# A minibinder against a Curtobacterium Fic/DOC family protein

The target is a Fic/DOC family protein from Curtobacterium, or possibly one domain of it, and the binder is a helical miniprotein of 75 residues. All structures and effects on binding described here are computed rather than measured, and they may be mistaken.

Target sequence: MDLLLSEVFGLAGLLPSERVRRIHAHLFQDVYVWAGEYRLDGIAKNPDEPFLAPELIPARMARLDDELASPRMPERPLDFLTEQFATLNYIQPFMEGNGRTQREFWREYAAERGVVLDWRRVTTNENHHAARRSMLGDLQPLRELLTKVICTAAATGEI

Starting design: MRPRTPAERIMAIRSALARLSYILRKGGKLSEAQKREYEALVKRAKPILESGDDNPYVLDALRDALEEVKILLAR

In silico complex, binder last:
């Protein structure tokens, strides 16, 4: 089903951070009692590469709300999405289910701004590789991944 | 062994801060050597943040790591 969760569950007008939480709640309400709740514990890809400290999640998600506020996609959506995707991936707001939540969030965010993202065009391994490199400050693999994912307003001819 | 990139140097500082944060979260106190290490890490991070020459994403992560230790020390 390609319907946006925002269209099905009335998420229009919510801040990006609230949409992220509501998407997680929707996806995982029957799996985790804490669905939709920011984590209170640290998590890490490996010991030397921790994700954001849990105490900082509310403030950094609020800052993301400001950074994502425009109703229009920037002229260079690839660069913008690369930086913002890396940011949300580093924040990792939840104990589990961040990947699926983030991909759905970005799909909806971009679609509302005329950009089609197709996550079926990339593999799990490609996603893991790009995420790992972005954590080290190298955003190029993520940029390349998103080049594949953006199917675009190319159907409209306007990217 | 090739020289570290600026981002790799920043990641090394972040990793060291994360280890100190881990100690503090376990209810420990920093040893005198660890206090000196923390002070040295703050001193190394300051010019990097003030210059602003690195990727904004990487600089934010460094700020976050510093803030985490600061929060935990204040508890």
């Amino acid at each position: 089903m390609d319907l946006l969760l925002s269209e099905v569950f009335g998420l229009a007008g919510l801040l990006p951070s609230e949409r992220v939480r509501r998407i997680h709640a929707h996806l995982f309400q029957d799996v985790y009692v804490w669905a939709g709740e920011y984590r209170l514990d640290g998590i890490a890809k490996n010991p030397d590469e921790p994700f954001l400290a849990p105490e900082l999640i509310p403030a950094r998600m609020a800052r993301l709300d400001d950074e994502l506020a425009s109703p229009r996609m920037p002229e260079r959506p690839l660069d913008f999405l690369t930086e913002q995707f890396a940011t949300l991936n580093y924040i990792q707001p939840f104990m589990e289910g961040n990947g699926r939540t983030q991909r759905e969030f970005w799909r909806e965010y971009a679609a509302e701004r005329g950009v089609v993202l197709d996550w079926r065009r990339v593999t799990t391994n490609e996603n893991h590789h790009a995420a790992r490199r972005s954590m080290l400050g190298d955003l190029q693999p993520l940029r390349e991944l998103l080049t594949k994912v953006i199917c675009t307003a190319a159907a409209t001819g306007e990217i | 062994m090739r020289p570290r990139t600026p981002a790799e140097r920043i990641m090394a500082i972040r990793s060291a801060l994360a280890r100190l944060s881990y100690i503090l979260r376990k209810g420990g106190k920093l040893s005198e050597a660890q206090k000196r290490e923390y002070e040295a890490l703050v001193k190394r991070a300051k010019p990097i943040l003030e210059s602003g020459d690195d990727n904004p994403y990487v600089l934010d992560a460094l700020r976050d790591a510093l803030e985490e230790v600061k929060i935990l020390l204040a508890r």

The starting design meets the target with its first and third helices. Helix 1 follows a target loop: binder M11 lies against target E49, binder S15 and R19 engage target D48, and binder A18 rests on target P50. Farther along, binder R25 touches target P54 and forms a salt bridge with target E55.

On helix 3, binder Y57 sits among target A86, T87, Y90, S134 and L139. Binder D60 and D64 pair with target R63 and R60, respectively, and the binder's C-terminal stretch runs past target A53, E55 and L56. Each design below carries one change and is compared with the working design, meaning the best one so far.

## Position 14 and the near end of helix 3

R14Y, in binder helix 1, ranks far worse than the starting design. The arginine only grazes target P50, Y90 and M135, yet with tyrosine the binder cannot be placed reliably on the target. Such light contacts do not explain so large a drop, and the arginine stays.

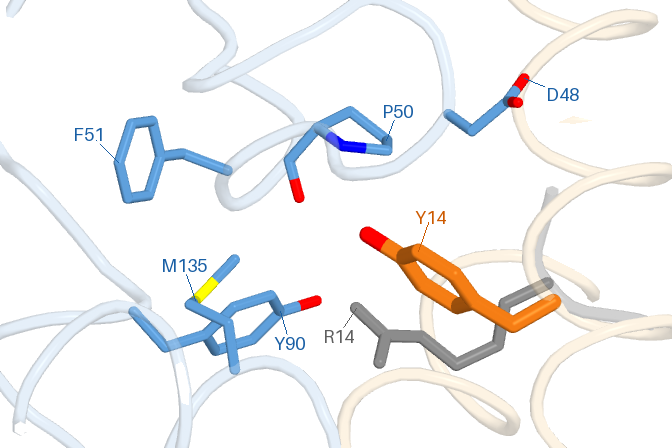
R14Y laid onto the earlier pose, with the old side chain gray, the new one orange, and target D48, P50, F51, Y90 and M135 blue. Throughout, dashed lines are the polar contacts of just the one model drawn; only those that persist from model to model count as bonds in the text.

With V58E in helix 3, predicted affinity decreases sharply. The valine lies against G137 in a target loop, whereas the glutamate variant has no dependable pose. A small nonpolar group probably suits this close approach to the target backbone better than a carboxylate that needs water around it.

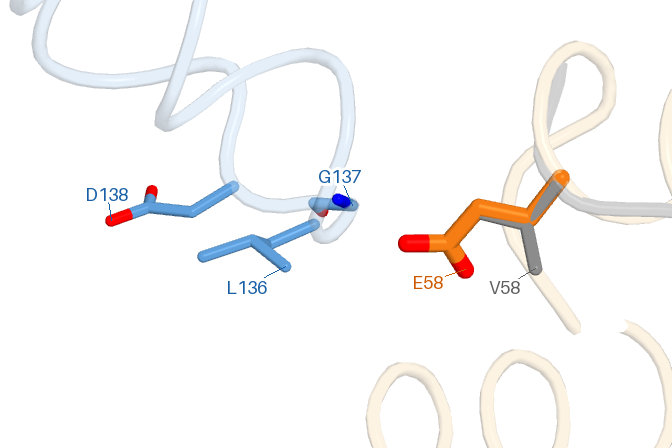
V58E beside target L136, G137 and D138.

R14G makes a much poorer predicted binder. Removing the side chain that brushes target P50, Y90 and M135 leaves the binding arrangement uncertain. Glycine may loosen helix 1, but the similar result with tyrosine suggests that arginine itself supplies something useful.

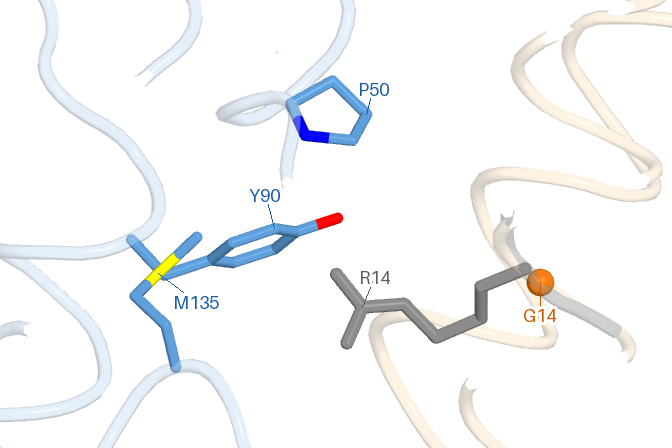
R14G overlaid on the earlier pose, near target P50, Y90 and M135.

The calculation strongly disfavors D60W in helix 3. The aspartate forms a salt bridge with R63 on a target helix, and no trustworthy complex emerges with tryptophan. A bulky neutral ring is presumably a poor replacement for an acid facing this basic patch.

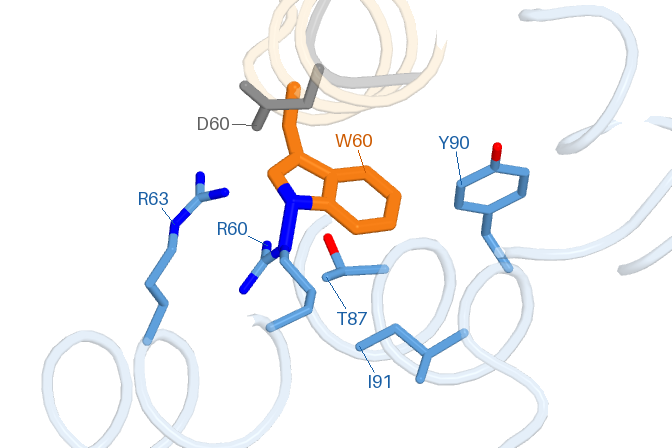
D60W with target R60, R63, T87, Y90 and I91.

R14M is predicted to bind far worse, so the starting design remains the working design. Methionine keeps much of arginine's length and flexibility at the site near target P50, Y90 and M135, but the pose is again unresolved. This hints that arginine's charge or hydrogen bonding matters more than its hydrocarbon stem.

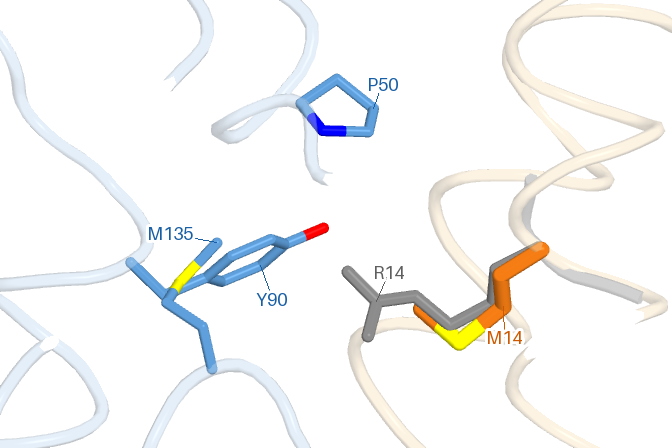
R14M superposed on the earlier pose, with target P50, Y90 and M135.

## The acidic loop and the surface around target Y90

M11Y, in helix 1, ranks about the same and is not kept. Where methionine rests on target E49, tyrosine hydrogen bonds to that residue and to the backbone of target D48, and also touches target L136. Binder A7 gains contact with target G137, while binder D64 loses its hydrogen bond to target Y90. The gains and the loss may offset one another.

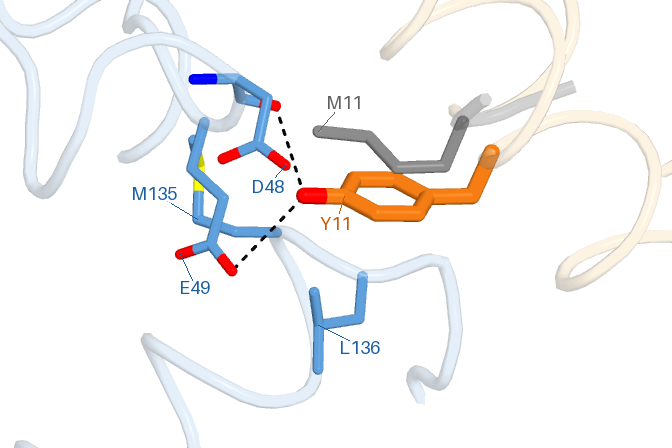
M11Y among target D48, E49, M135 and L136.

Y57F, in helix 3, is a better predicted binder and becomes the working design. The ring keeps its contacts with target A86, T87, Y90 and L139 and gives up the one with S134. Binder D64 now packs against target R60 and Y90, though its hydrogen bond to Y90 goes. A likely reading is that the largely nonpolar site welcomes the ring but does not repay the cost of taking a hydroxyl out of water.

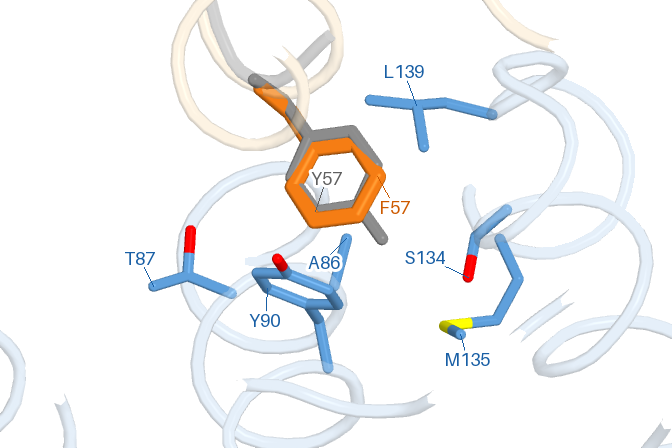
Y57F surrounded by target A86, T87, Y90, S134, M135 and L139.

Predicted affinity decreases steeply with D64R, midway along helix 3. The aspartate fits among target L52, L56, R60 and Y90 and forms a salt bridge with R60. The arginine variant cannot be positioned with any certainty, plausibly because it brings a longer, positive side chain into a snug site beside a target arginine.

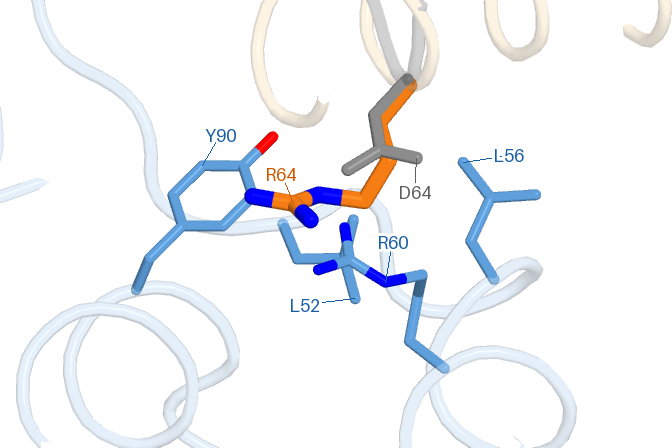
D64R laid onto the earlier pose, with target L52, L56, R60 and Y90.

E67A, a turn farther along, leaves predicted affinity essentially unchanged. Alanine touches target L56 just as glutamate does, although binder D64 no longer packs against target R60. The carboxylate at binder position 67 seems dispensable, but with no gain the working design keeps it.

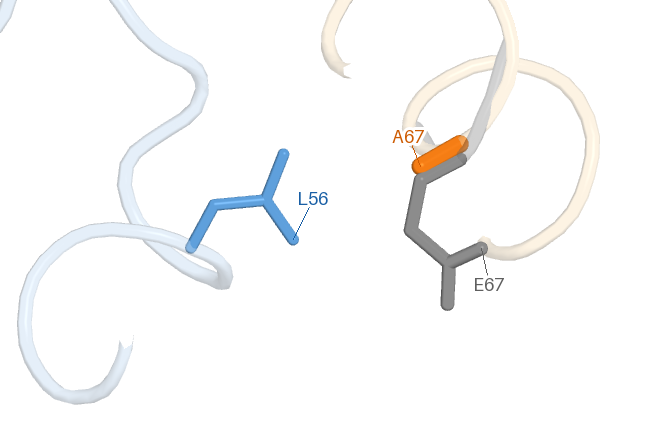
E67A next to target L56.

S15K, in helix 1, is favored by the calculation and is carried forward with Y57F. Serine hydrogen bonds to the backbone of target D48. Lysine instead lies along target D48 and E49 and forms a salt bridge with E49, so its reach and positive charge appear well matched to this acidic loop.

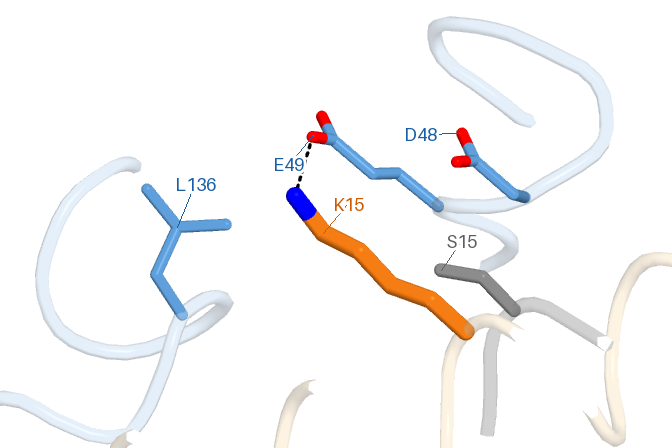
S15K beside target D48, E49 and L136.

## Helix 1 and the edge near target E55

R9E, a charge reversal in helix 1, ranks level with the working design and is set aside. Neither side chain makes lasting contact with the target, which probably explains the indifference to charge here.

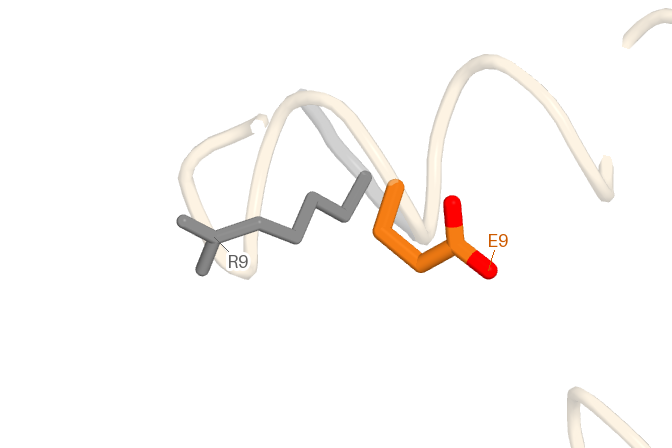
R9E on the binder, with no target residue near enough to be drawn.

E68H, in helix 3, gives a much poorer predicted binder. Histidine preserves the contact with target A53 and adds packing and a hydrogen bond to target E55. Binder R25 also gains contacts, with target E55 and the backbone of target L40. However, binder A18 leaves target P50, and binder R14 loses a hydrogen bond that it makes to the backbone of target M135 in the working design. The gains at the edge may come at the expense of how helix 1 sits.

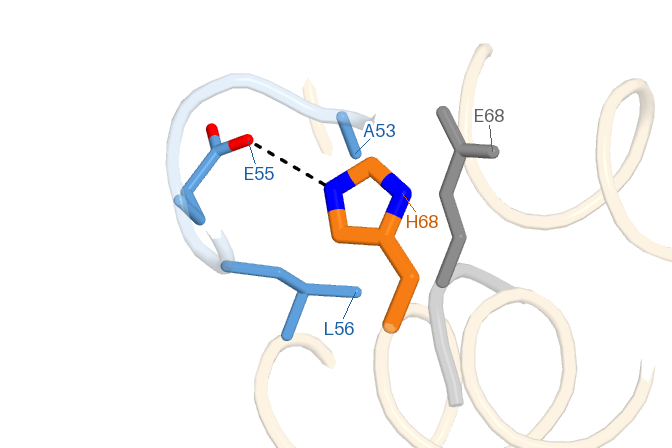
E68H near target A53, E55 and L56.

R19M, in helix 1, ranks worse. In the working design the arginine no longer holds a persistent target contact, while methionine lies against target P47 and D48. Binder F57 also reaches target S134, and binder D60 pairs with target R60. These added contacts do not account for the result, though losing a positive charge near the acidic loop might.

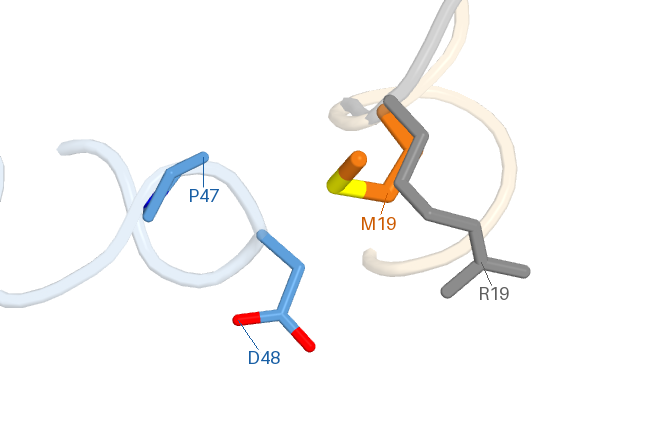
R19M alongside target P47 and D48.

## The center of the interface and its flanks

F57Y, which restores the starting residue, is predicted to bind worse. Tyrosine retains the contacts with target A86, T87, Y90 and L139, touches target S134 and hydrogen bonds to its backbone. Even with a partner, the hydroxyl apparently costs more than it returns. Phenylalanine ranks ahead with either serine or lysine at binder position 15, and it stays.

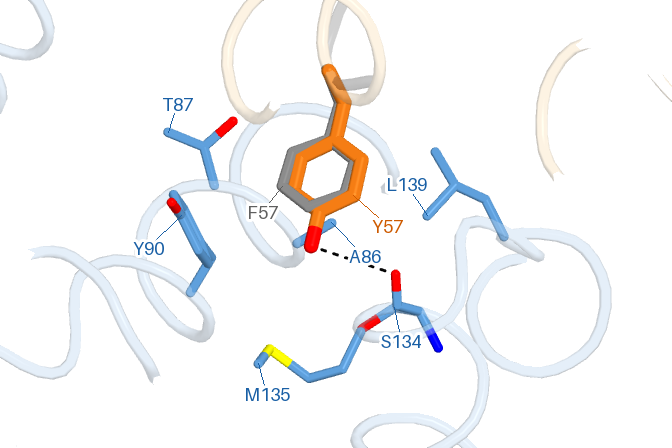
F57Y among target A86, T87, Y90, S134, M135 and L139.

With R14W in helix 1, predicted affinity decreases. The arginine's hydrogen bond to the backbone of target M135 gives way to ring packing against target E49, P50 and Y90, and binder F57 picks up target S134. As with tyrosine, glycine and methionine, the missing guanidinium group is a plausible cause.

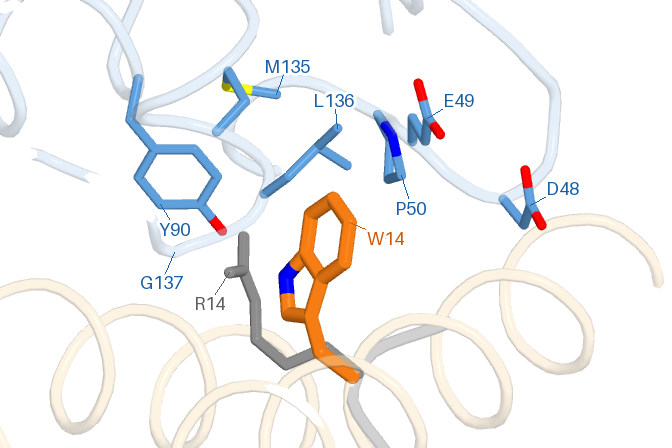
R14W with target D48, E49, P50, Y90, M135, L136 and G137.

R25T, near the end of helix 1, is heavily disfavored by the calculation. Threonine touches target P54, but the salt bridge to target E55 is gone and the binder shifts on the surface. Binder M11, R14 and Y22 gain contact with target G137, Y90 and G42, respectively. Meanwhile binder F57 loses target T87 and Y90, and binder V58 leaves target G137. The salt bridge may therefore help hold the orientation that seats helix 3.

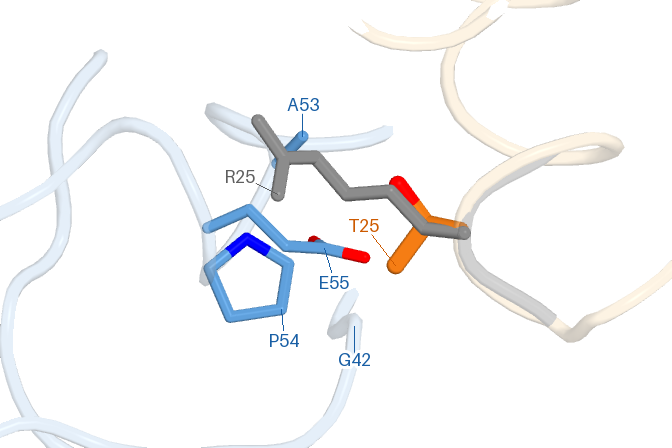
R25T with the old binder laid onto the new pose, near target G42, A53, P54 and E55.

Predicted affinity increases with A61M in helix 3, and the change joins the working design. Alanine touches only target Y90, whereas methionine extends to target M135 as well, probably filling spare nonpolar space. Binder D60 adds a salt bridge with target R60, and binder D64 regains its hydrogen bond to target Y90. Binder R14 moves its hydrogen bond from the backbone of target M135 to that of target P50. These adjustments may contribute too.

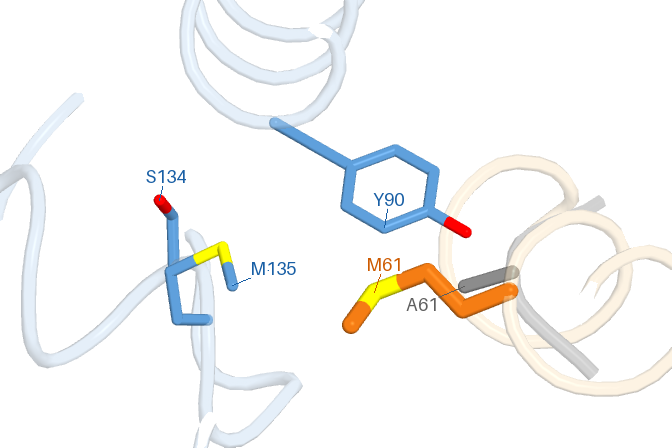
A61M beside target Y90, S134 and M135.

I71R, toward the end of helix 3, ranks far worse and is not kept. Isoleucine lies against target E55, but arginine settles on target L56 and forms no salt bridge with the nearby acid. Binder E67 loses its own contact with target L56, while binder F57 gains target S134. The arginine may be displacing its neighbor, although the contacts do not fully explain the size of the drop.

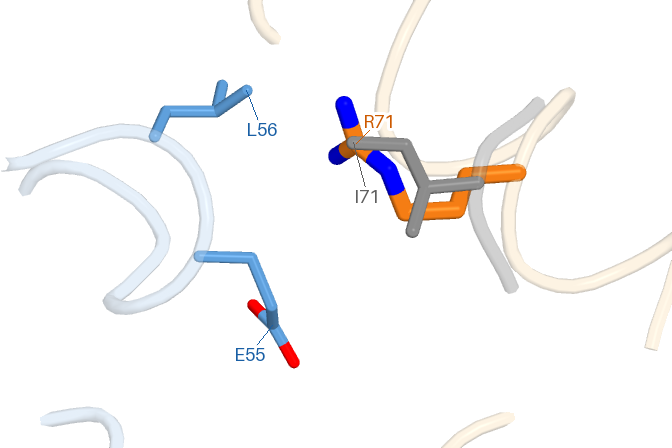
I71R near target E55 and L56.

## The interface as a whole

The best design of the series combines S15K, Y57F and A61M. It ranks far better than the starting design, and its interface is predicted with confidence.

Final design: MRPRTPAERIMAIRKALARLSYILRKGGKLSEAQKREYEALVKRAKPILESGDDNPFVLDMLRDALEEVKILLAR

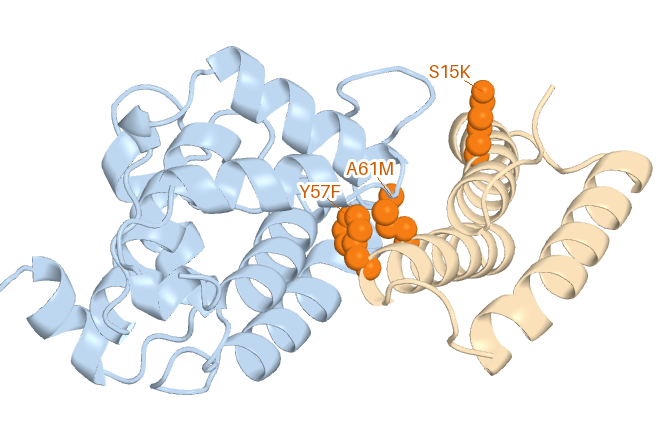
The final complex, with the target pale blue, the binder pale orange and the side chains that differ from the start as orange spheres.

The predictions favor a nonpolar center on binder helix 3. Phenylalanine at 57 sits among target A86, T87, Y90 and L139, methionine at 61 spans target Y90 and M135, and valine at 58 lies against target G137. Beside this center they favor aspartates at binder positions 60 and 64, facing the basic patch of target R60 and R63.

On helix 1 the predictions favor long, positive side chains at 14, 15, 19 and 25. In the final complex, binder R14 hydrogen bonds to the backbone of target P50 and binder R25 pairs with target E55. Binder K15 rests on target D48 without its earlier salt bridge, and binder R19 has no fixed partner, so a general attraction to the acidic loop may be what counts. Binder positions 9, 11 and 67 each tolerate the one substitution tried.

The changes to avoid, by the calculation, are a hydroxyl on the ring at binder position 57, an acid at 58, bulky or basic replacements for the aspartates, and neutral replacements for the arginines at 14, 19 and 25. Near target E55, binder glutamate at 68 and isoleucine at 71 rank well ahead of histidine and arginine, respectively, so matching the nearest charge is not a sufficient guide. Extra contacts are no guarantee either, since several designs gain them without any increase in predicted affinity.